Design review of a minibinder against a Scardovia CRM domain-containing protein

The surface covered by the binder lay on a CRM domain-containing protein from Scardovia. It comprised an alanine-rich helix, the largely hydrophobic strand that follows it, and part of another helix bearing basic side chains. Substitutions were tried on an 82-residue helical minibinder, and each trial was compared with the best design so far, called the reference. All structures and binding outcomes here were computed, and none was measured experimentally.

Target sequence: MTDFAQAPREDPTAGNPALPQDGFPQGDTASSPAPHLEPGRVRKPLTKSQIKSLRTLAQPLKPLVIIGKNNVTDAVANQVDQTLEGRELVKVQVLGESDVSSAEAAAALADRLHAAVISVMGKRAVLYRRSRRNDIDHIRLGV

Starting binder: QNEYEEIIKRFIEIFEKYLEKMKDKKDSDEYKIFKSIYNALKNKLEKGAYVSIGYLISIIEILDNVNDEFGEELLEVLASYQ

The two are predicted to dock like this:
Amino acid sequence: MTDFAQAPREDPTAGNPALPQDGFPQGDTASSPAPHLEPGRVRKPLTKSQIKSLRTLAQPLKPLVIIGKNNVTDAVANQVDQTLEGRELVKVQVLGESDVSSAEAAAALADRLHAAVISVMGKRAVLYRRSRRNDIDHIRLGV
Amino acid sequence: QNEYEEIIKRFIEIFEKYLEKMKDKKDSDEYKIFKSIYNALKNKLEKGAYVSIGYLISIIEILDNVNDEFGEELLEVLASYQ
């Protein structure tokens, strides 16, 4: 009789169920090409240099969040939210047939969670959101 | 009425124009991204699904990262709706 010790894998279920809102204040005049729509406040746009830096950081990430044929569920959104609060970057993988789009899933998650879409490639997408926590190592977006 | 429904229709028209121009590049990641978003928008319109302004902004962000000219055209649609 051999003892089998279960490897500890914790679910990130101790997270906050409420979705974080509010990115940054912005003017509401539509005279410039920058994203400026209100009242659903536009997230501060990332520069192309910042996006490139985030893509480099995201390359070795494992797709910890898996999206099945049921699209973006509340459980998926909560898992993405918790990962963004802890790590500020998350790679998601969409499974199933060609009808399920990583671009659509990324757009829905980004809208719901106030995150930015960093990349969409094949069945994978990467999201970024600066965490509101002060007790983590924030990703430093360079000048 | 849902004013975003009219914006979705205008987005779809712009997507159809762009997809037709790029039909000889159907294997590119750019075409596949554009096509998948187009199909998603058509599905939301057909089902009468709610679409937030944030969802539309996220679409612009995705496409601006892929093709700046297309992202600007979509942004102009949103701005003109004000």

Trial 1 made E61Q/I62V in the binder's third helix and L75E in its fourth. The starting design had no reliable pose, so the old residues had no assignable contacts. The variant came out ahead in the prediction and became the reference. Q61 lay against target A116 and V117 and hydrogen-bonded to the V117 backbone, while V62 nestled among target A103, A107, V117 and V120. E75 made no consistent contact with the target. A neutral amide and a compact hydrophobic group plausibly suited the strand and its neighboring helix, though no single substitution could be credited.

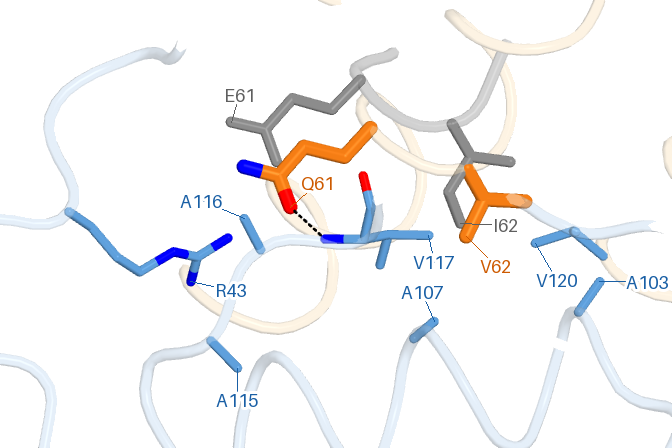
E61Q and I62V near target A103, A107, A116, V117 and V120, with old side chains in gray, new ones in orange and target residues in blue. These views use one predicted model apiece and draw its polar contacts as dashes; the description keeps to bonds found in a majority of the models.

Trial 2 tested A40V in the binder's second helix, where the alanine touched target E104. Predicted binding was about the same, and the reference was kept. Valine touched the same glutamate and found no new partner.

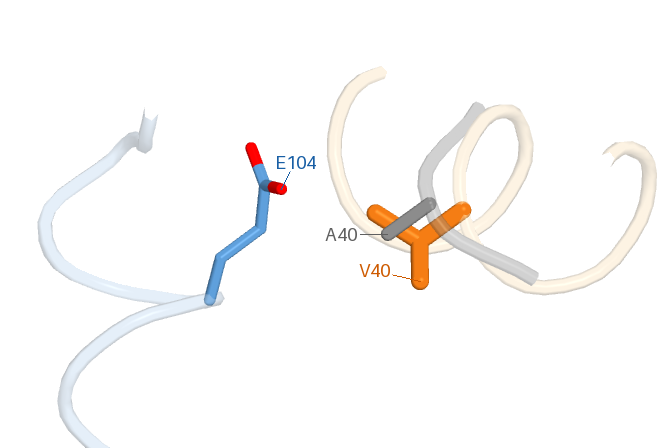
A40V beside target E104.

In trial 3, N65M replaced a third-helix asparagine that hydrogen-bonded to target R55. The variant was a poorer predicted binder. Methionine lay along target V117, I118 and S119, but the hydrogen bond was gone. Binder Q61 also lost its packing and backbone bond with target V117, and binder I37 lost contact with target E104. The longer, nonpolar side chain may have gained its place on the strand at its neighbors' expense.

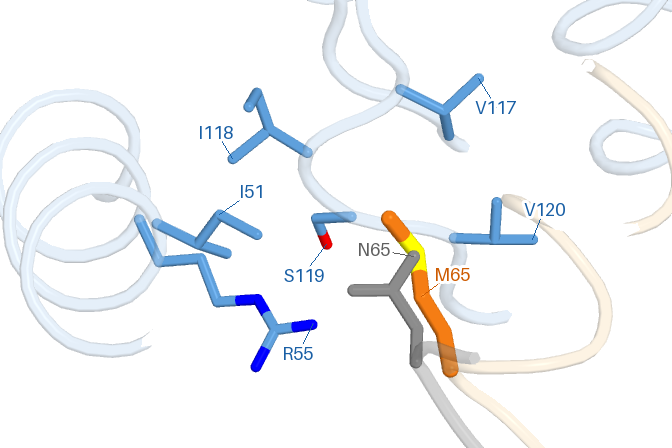
N65M with target R55 and V117 through V120.

Trial 4 introduced S36Y at a second-helix serine that hydrogen-bonded to target S101. The design fell far behind in the prediction, and no dependable pose remained. An aromatic ring was probably too bulky for a spot where a short hydroxyl side chain had reached the target loop.

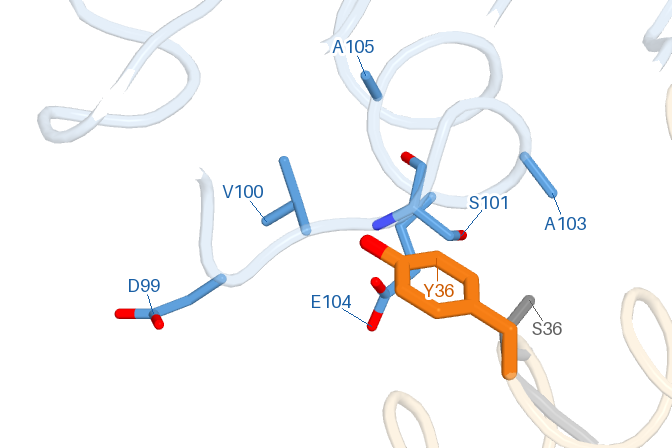
S36Y near target S101, A103 and E104.

Trial 5 changed the same partner of target S101 with S36R. This was expected to reduce affinity greatly, and the complex could not be modelled with confidence. Arginine is flexible and a good hydrogen-bond donor, so its result, taken with tyrosine's, suggested that the position had little room for a large side chain.

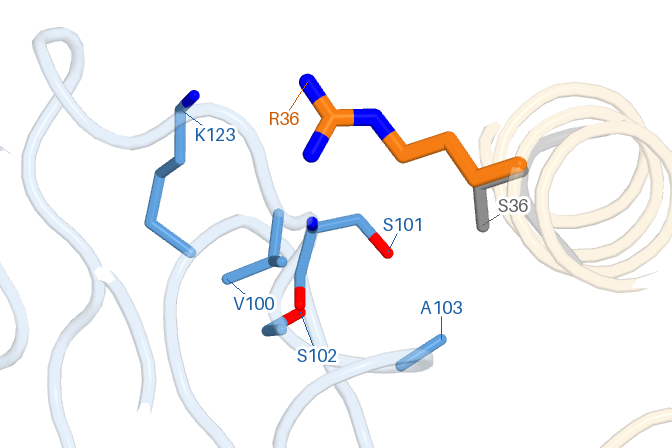
S36R near target S101, A103 and K123.

Trial 6 combined Y50H/S58P/V62T. Binder Y50, in a loop, had no lasting target contact. In the third helix, S58 touched target A107 and hydrogen-bonded to the backbone of target D111, and V62 occupied the hydrophobic patch around target V117 and V120. The combination was a much poorer predicted binder, without a reliable pose. Proline could have disrupted the helix, and threonine would have brought a hydroxyl into nonpolar surroundings, but their effects were not separated.

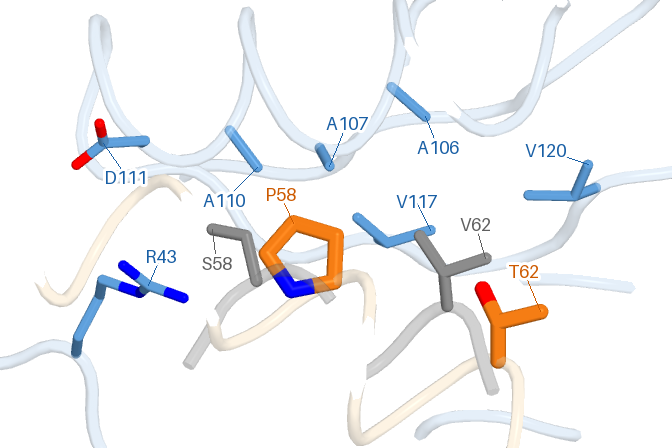
S58P and V62T with target A107, D111, V117 and V120.

Trial 7 made I33L in the second helix, where isoleucine rested on target A103 and V120. The variant came out far behind in the prediction and had no trustworthy placement. Leucine matches isoleucine in size and hydrophobicity but branches farther from the backbone, so shape seemed to matter, either against the target or within the binder.

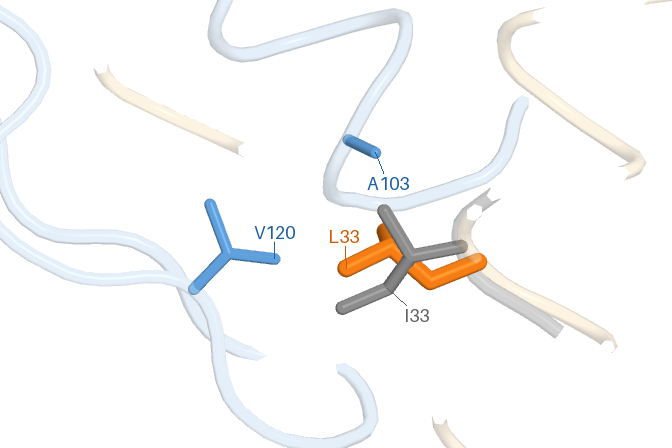
I33L beside target A103 and V120.

Trial 8 tested S58A, removing the hydroxyl from the serine that touched target A107 and bonded to the D111 backbone. The substitution was expected to enhance affinity, and it joined the reference. Alanine kept the A107 contact without the hydrogen bond. Elsewhere, binder S36 gained contact with target E104, and binder Y55 lost contact with target A108. Alanine favors helices and costs little to bury against another alanine, which may have outweighed the lost bond.

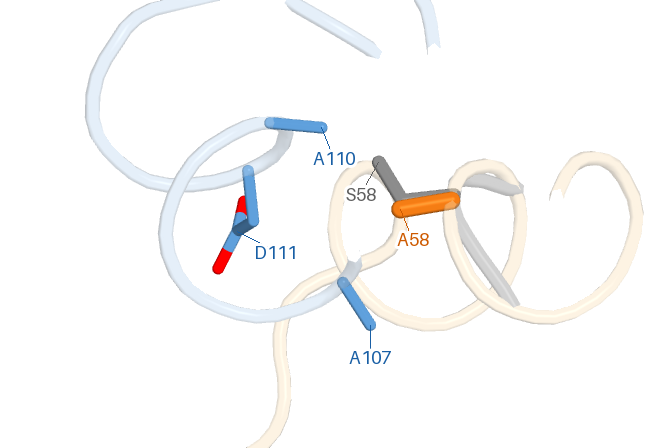
S58A with target A107, A110 and D111.

In trial 9, Y55H replaced a third-helix tyrosine that lay against target A107 and D111 and used its backbone to hydrogen-bond to D111. The result was a far poorer predicted binder. Histidine kept those interactions and added target A108, but the binder shifted, parting its I33 from target V120 and its I37 from target E104. The larger tyrosine ring may have held the binder at an angle that let its second helix pack well.

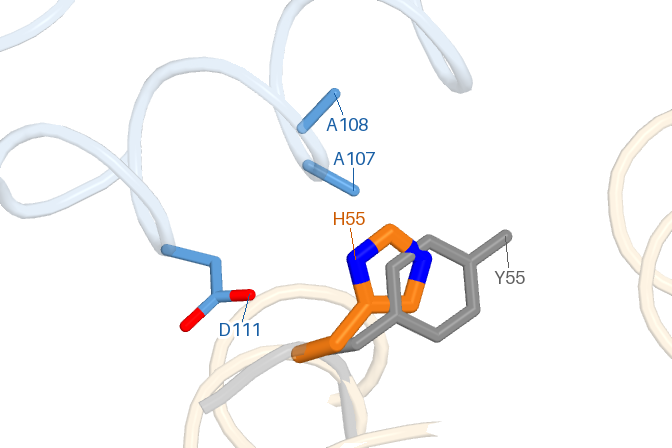
Y55H with target A107, A108 and D111.

Trial 10 made N65S, shortening the asparagine that bonded to target R55 and now also touched target S119. This variant came out ahead in the prediction and became the reference. Serine kept the S119 contact and exchanged the R55 bond for one to the backbone of target V120, while a salt bridge between binder D68 and target K48 disappeared. Together with the methionine result, this suggested that a short polar group able to reach the strand's backbone fitted best.

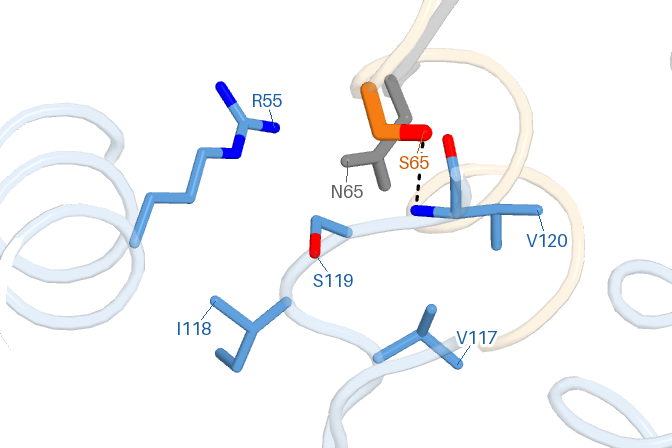
N65S with target R55, S119 and V120.

Trial 11 brought together G54R/Q61V/V62F in the third helix. G54 only grazed target D111, Q61 packed and hydrogen-bonded at target A116 and V117, and V62 touched target A103, V117 and V120. The set was expected to reduce affinity sharply and gave no credible pose. Valine at 61 lacked a side chain able to hydrogen-bond, and either arginine or phenylalanine could have crowded the interface.

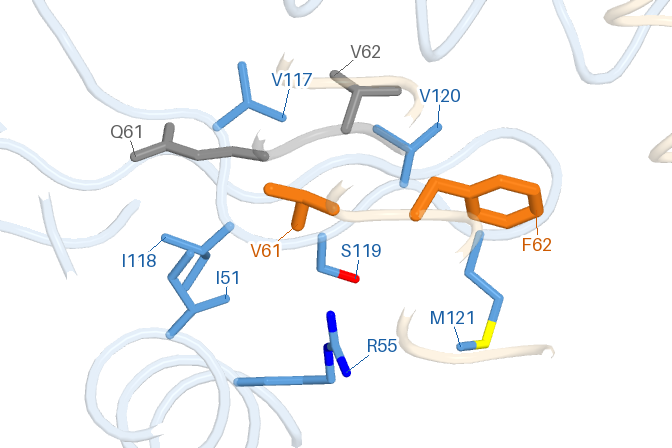
Q61V and V62F along target V117 through M121.

Trial 12 tested D29Q/Y55H/S65F. Binder D29, in the second helix, hydrogen-bonded to the backbone of target G122, while Y55 met target A107 and D111, and S65 met target S119 and V120. The variant landed far behind in the prediction, with its placement uncertain. Y55H had been very costly alone, so little could be learned about the other substitutions, although phenylalanine could not have made serine's side-chain hydrogen bond.

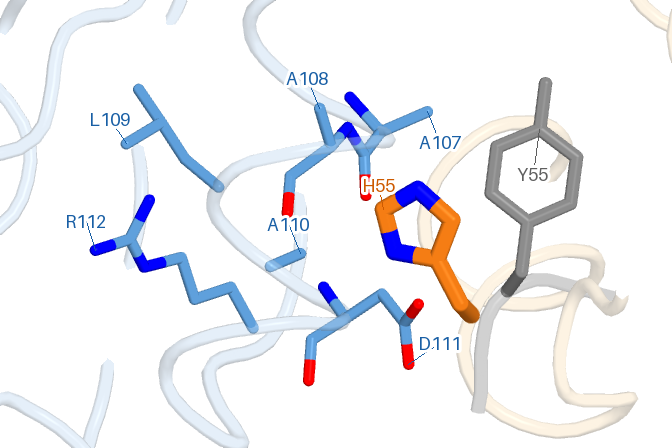
Y55H near target A107, A108 and D111.

Trial 13 changed Q61 alone, with Q61Y, where glutamine lay on target A116 and V117 and bonded to the V117 backbone. Tyrosine made a poorer predicted binder. It retained both packing partners and reached target I51, but the hydrogen bond was absent and the pose moved. Extra hydrophobic contact apparently did not make up for an amide suited to the strand's backbone.

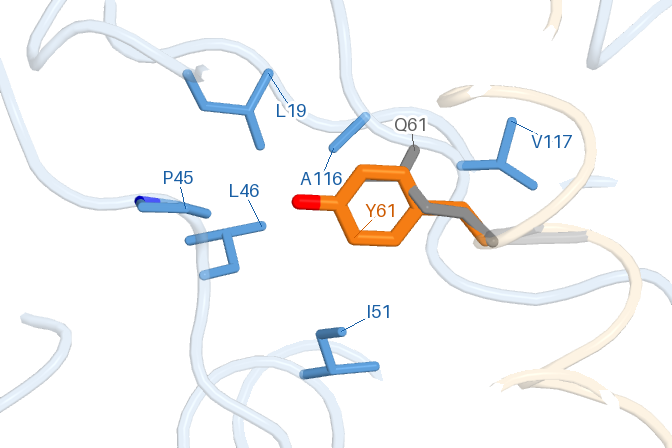
Q61Y with target I51, A116 and V117.

Trial 14 combined I33E/Y55I/V66I. Binder I33 touched target A103, Y55 lay on target A107 and D111, and V66, in the third helix, only brushed target V120. A large reduction in affinity was expected, and no pose was well supported. The set put a charge at a hydrophobic contact and removed the tyrosine ring. Both positions had been sensitive on their own, so either change might have sufficed.

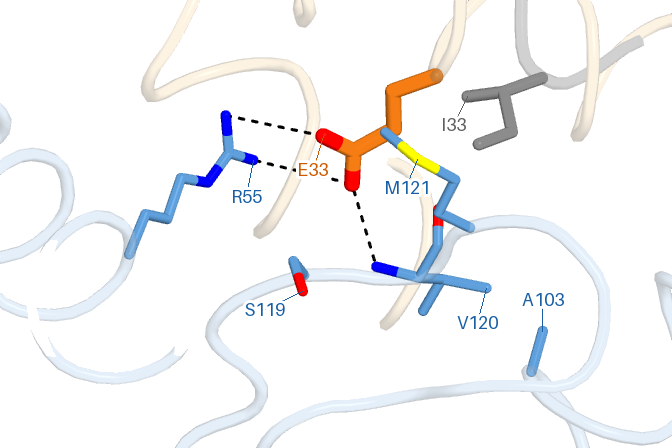
I33E near target A103, S119 and V120.

Trial 15 made E72D in the fourth helix, where glutamate formed a salt bridge with target K48. The variant came out about level in the prediction and was not carried forward. Aspartate formed the same bridge, perhaps because the flexible lysine could accommodate a shorter partner.

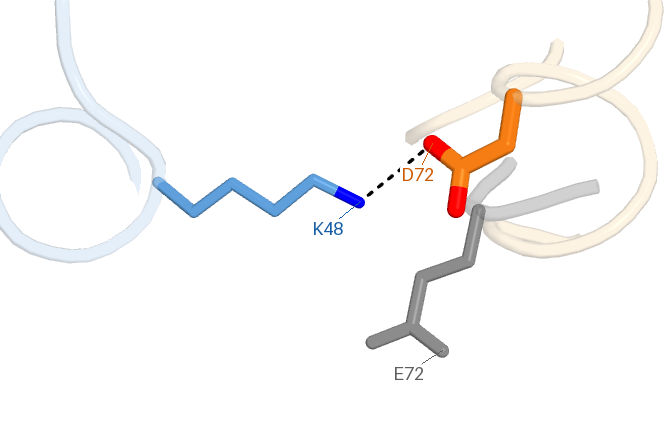
E72D beside target K48.

Trial 16 introduced K44M/Y50E/S52T. Neither K44 in the binder's second helix nor Y50 in the following loop held a persistent target contact, whereas S52 in that loop hydrogen-bonded to target D111. Expected affinity was essentially unchanged, and the reference stayed. M44 and E50 also lacked steady contacts, and T52 kept the bond, although binder I33 lost touch with target A103. Keeping a hydroxyl at 52 probably preserved what the loop contributed.

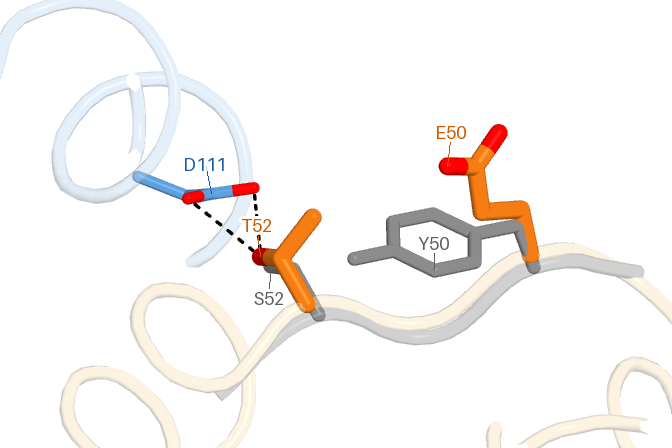
Y50E and S52T, with target D111 shown.

Trial 17 tested I37E/Q61E/V62K. Binder I37, in the second helix, rested on target A103 and E104, Q61 engaged target A116 and V117, and V62 sat among target A103, V117 and V120. The design was a much poorer predicted binder and could not be placed reliably. Each substitution brought a charge to a mostly nonpolar surface, which likely made burial costly, and E37 may also have repelled target E104.

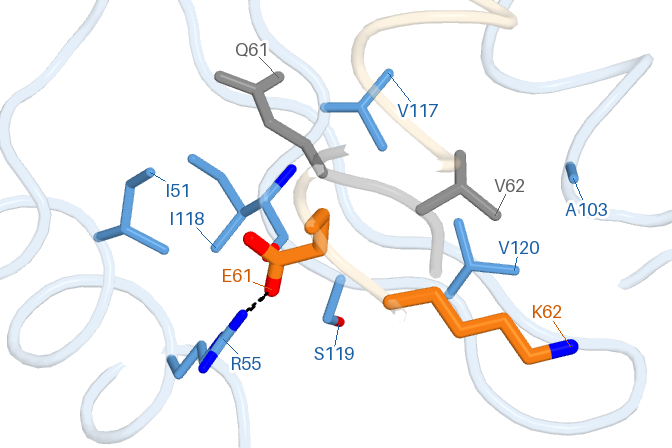
Q61E and V62K with target A103, V117 and V120.

Trial 18 made I37Q on its own, at the isoleucine lying on target A103 and E104. It finished far behind in the prediction, leaving no convincing pose. Even an uncharged polar side chain was poorly tolerated, suggesting that hydrophobic bulk was needed here for the interface or for the binder's own packing.

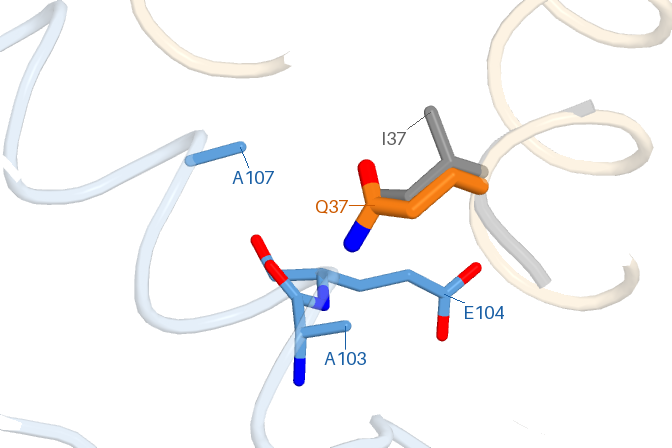
I37Q near target A103, E104 and A107.

Trial 19 combined A58V/D64T/E72D. Binder A58 touched target A107, while D64 in the third helix and E72 in the fourth both formed salt bridges with target K48. The variant was expected to reduce affinity greatly. V58 touched target A107 and A110, T64 had no stable contact, and D72 kept its bridge. The binder also shifted, and its Q61 no longer packed against target V117. Since E72D had been neutral alone, the likelier causes were crowding by valine, loss of the D64 bridge, or both.

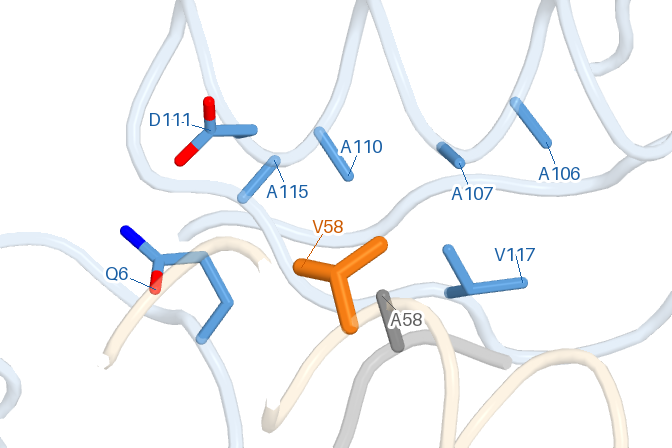
A58V with target A106, A107, A110 and D111.

The best design was the one reached in trial 10, carrying S58A/E61Q/I62V/N65S/L75E. It was a far better predicted binder than the starting design, and its interface was modelled with confidence.

Final binder: QNEYEEIIKRFIEIFEKYLEKMKDKKDSDEYKIFKSIYNALKNKLEKGAYVSIGYLIAIIQVLDSVNDEFGEELEEVLASYQ

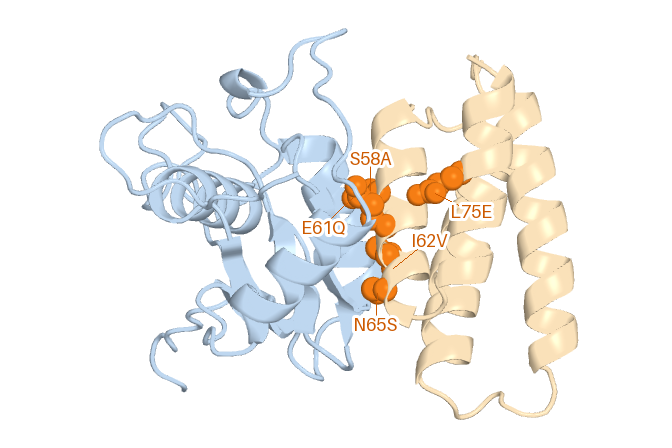
The whole final complex, with the target in pale blue, the binder in pale orange and side chains that differ from the start as orange spheres.

Overall, the predictions favored a close, nonpolar fit over target A103, A107, V117 and V120. On the binder, that meant isoleucine at 33 and 37, tyrosine at 55 and alanine at 58, each supported by a single substitution, along with valine at 62, which was only ever changed in combination. Along the target strand, they favored neutral polar side chains that reached the backbone, with binder Q61 bonding to V117 and binder S65 to V120.

Around that center, the favored design used a small serine at 36 for target S101, a hydroxyl at 52 for target D111, and acidic residues at 64 and 72 for target K48. Binder D29 bonded to the backbone of target G122, though neither it nor D64 was tested alone. Binder positions 40, 44, 50, 52 and 72 tolerated some variation. The predictions disfavored large side chains at 36 and 65, tyrosine at 61, histidine at 55, leucine at 33 and a polar residue at 37, as well as combinations that put charges or proline into the central contact. Reaching more target residues did not help when it came with a shifted pose or the loss of a backbone hydrogen bond to the strand.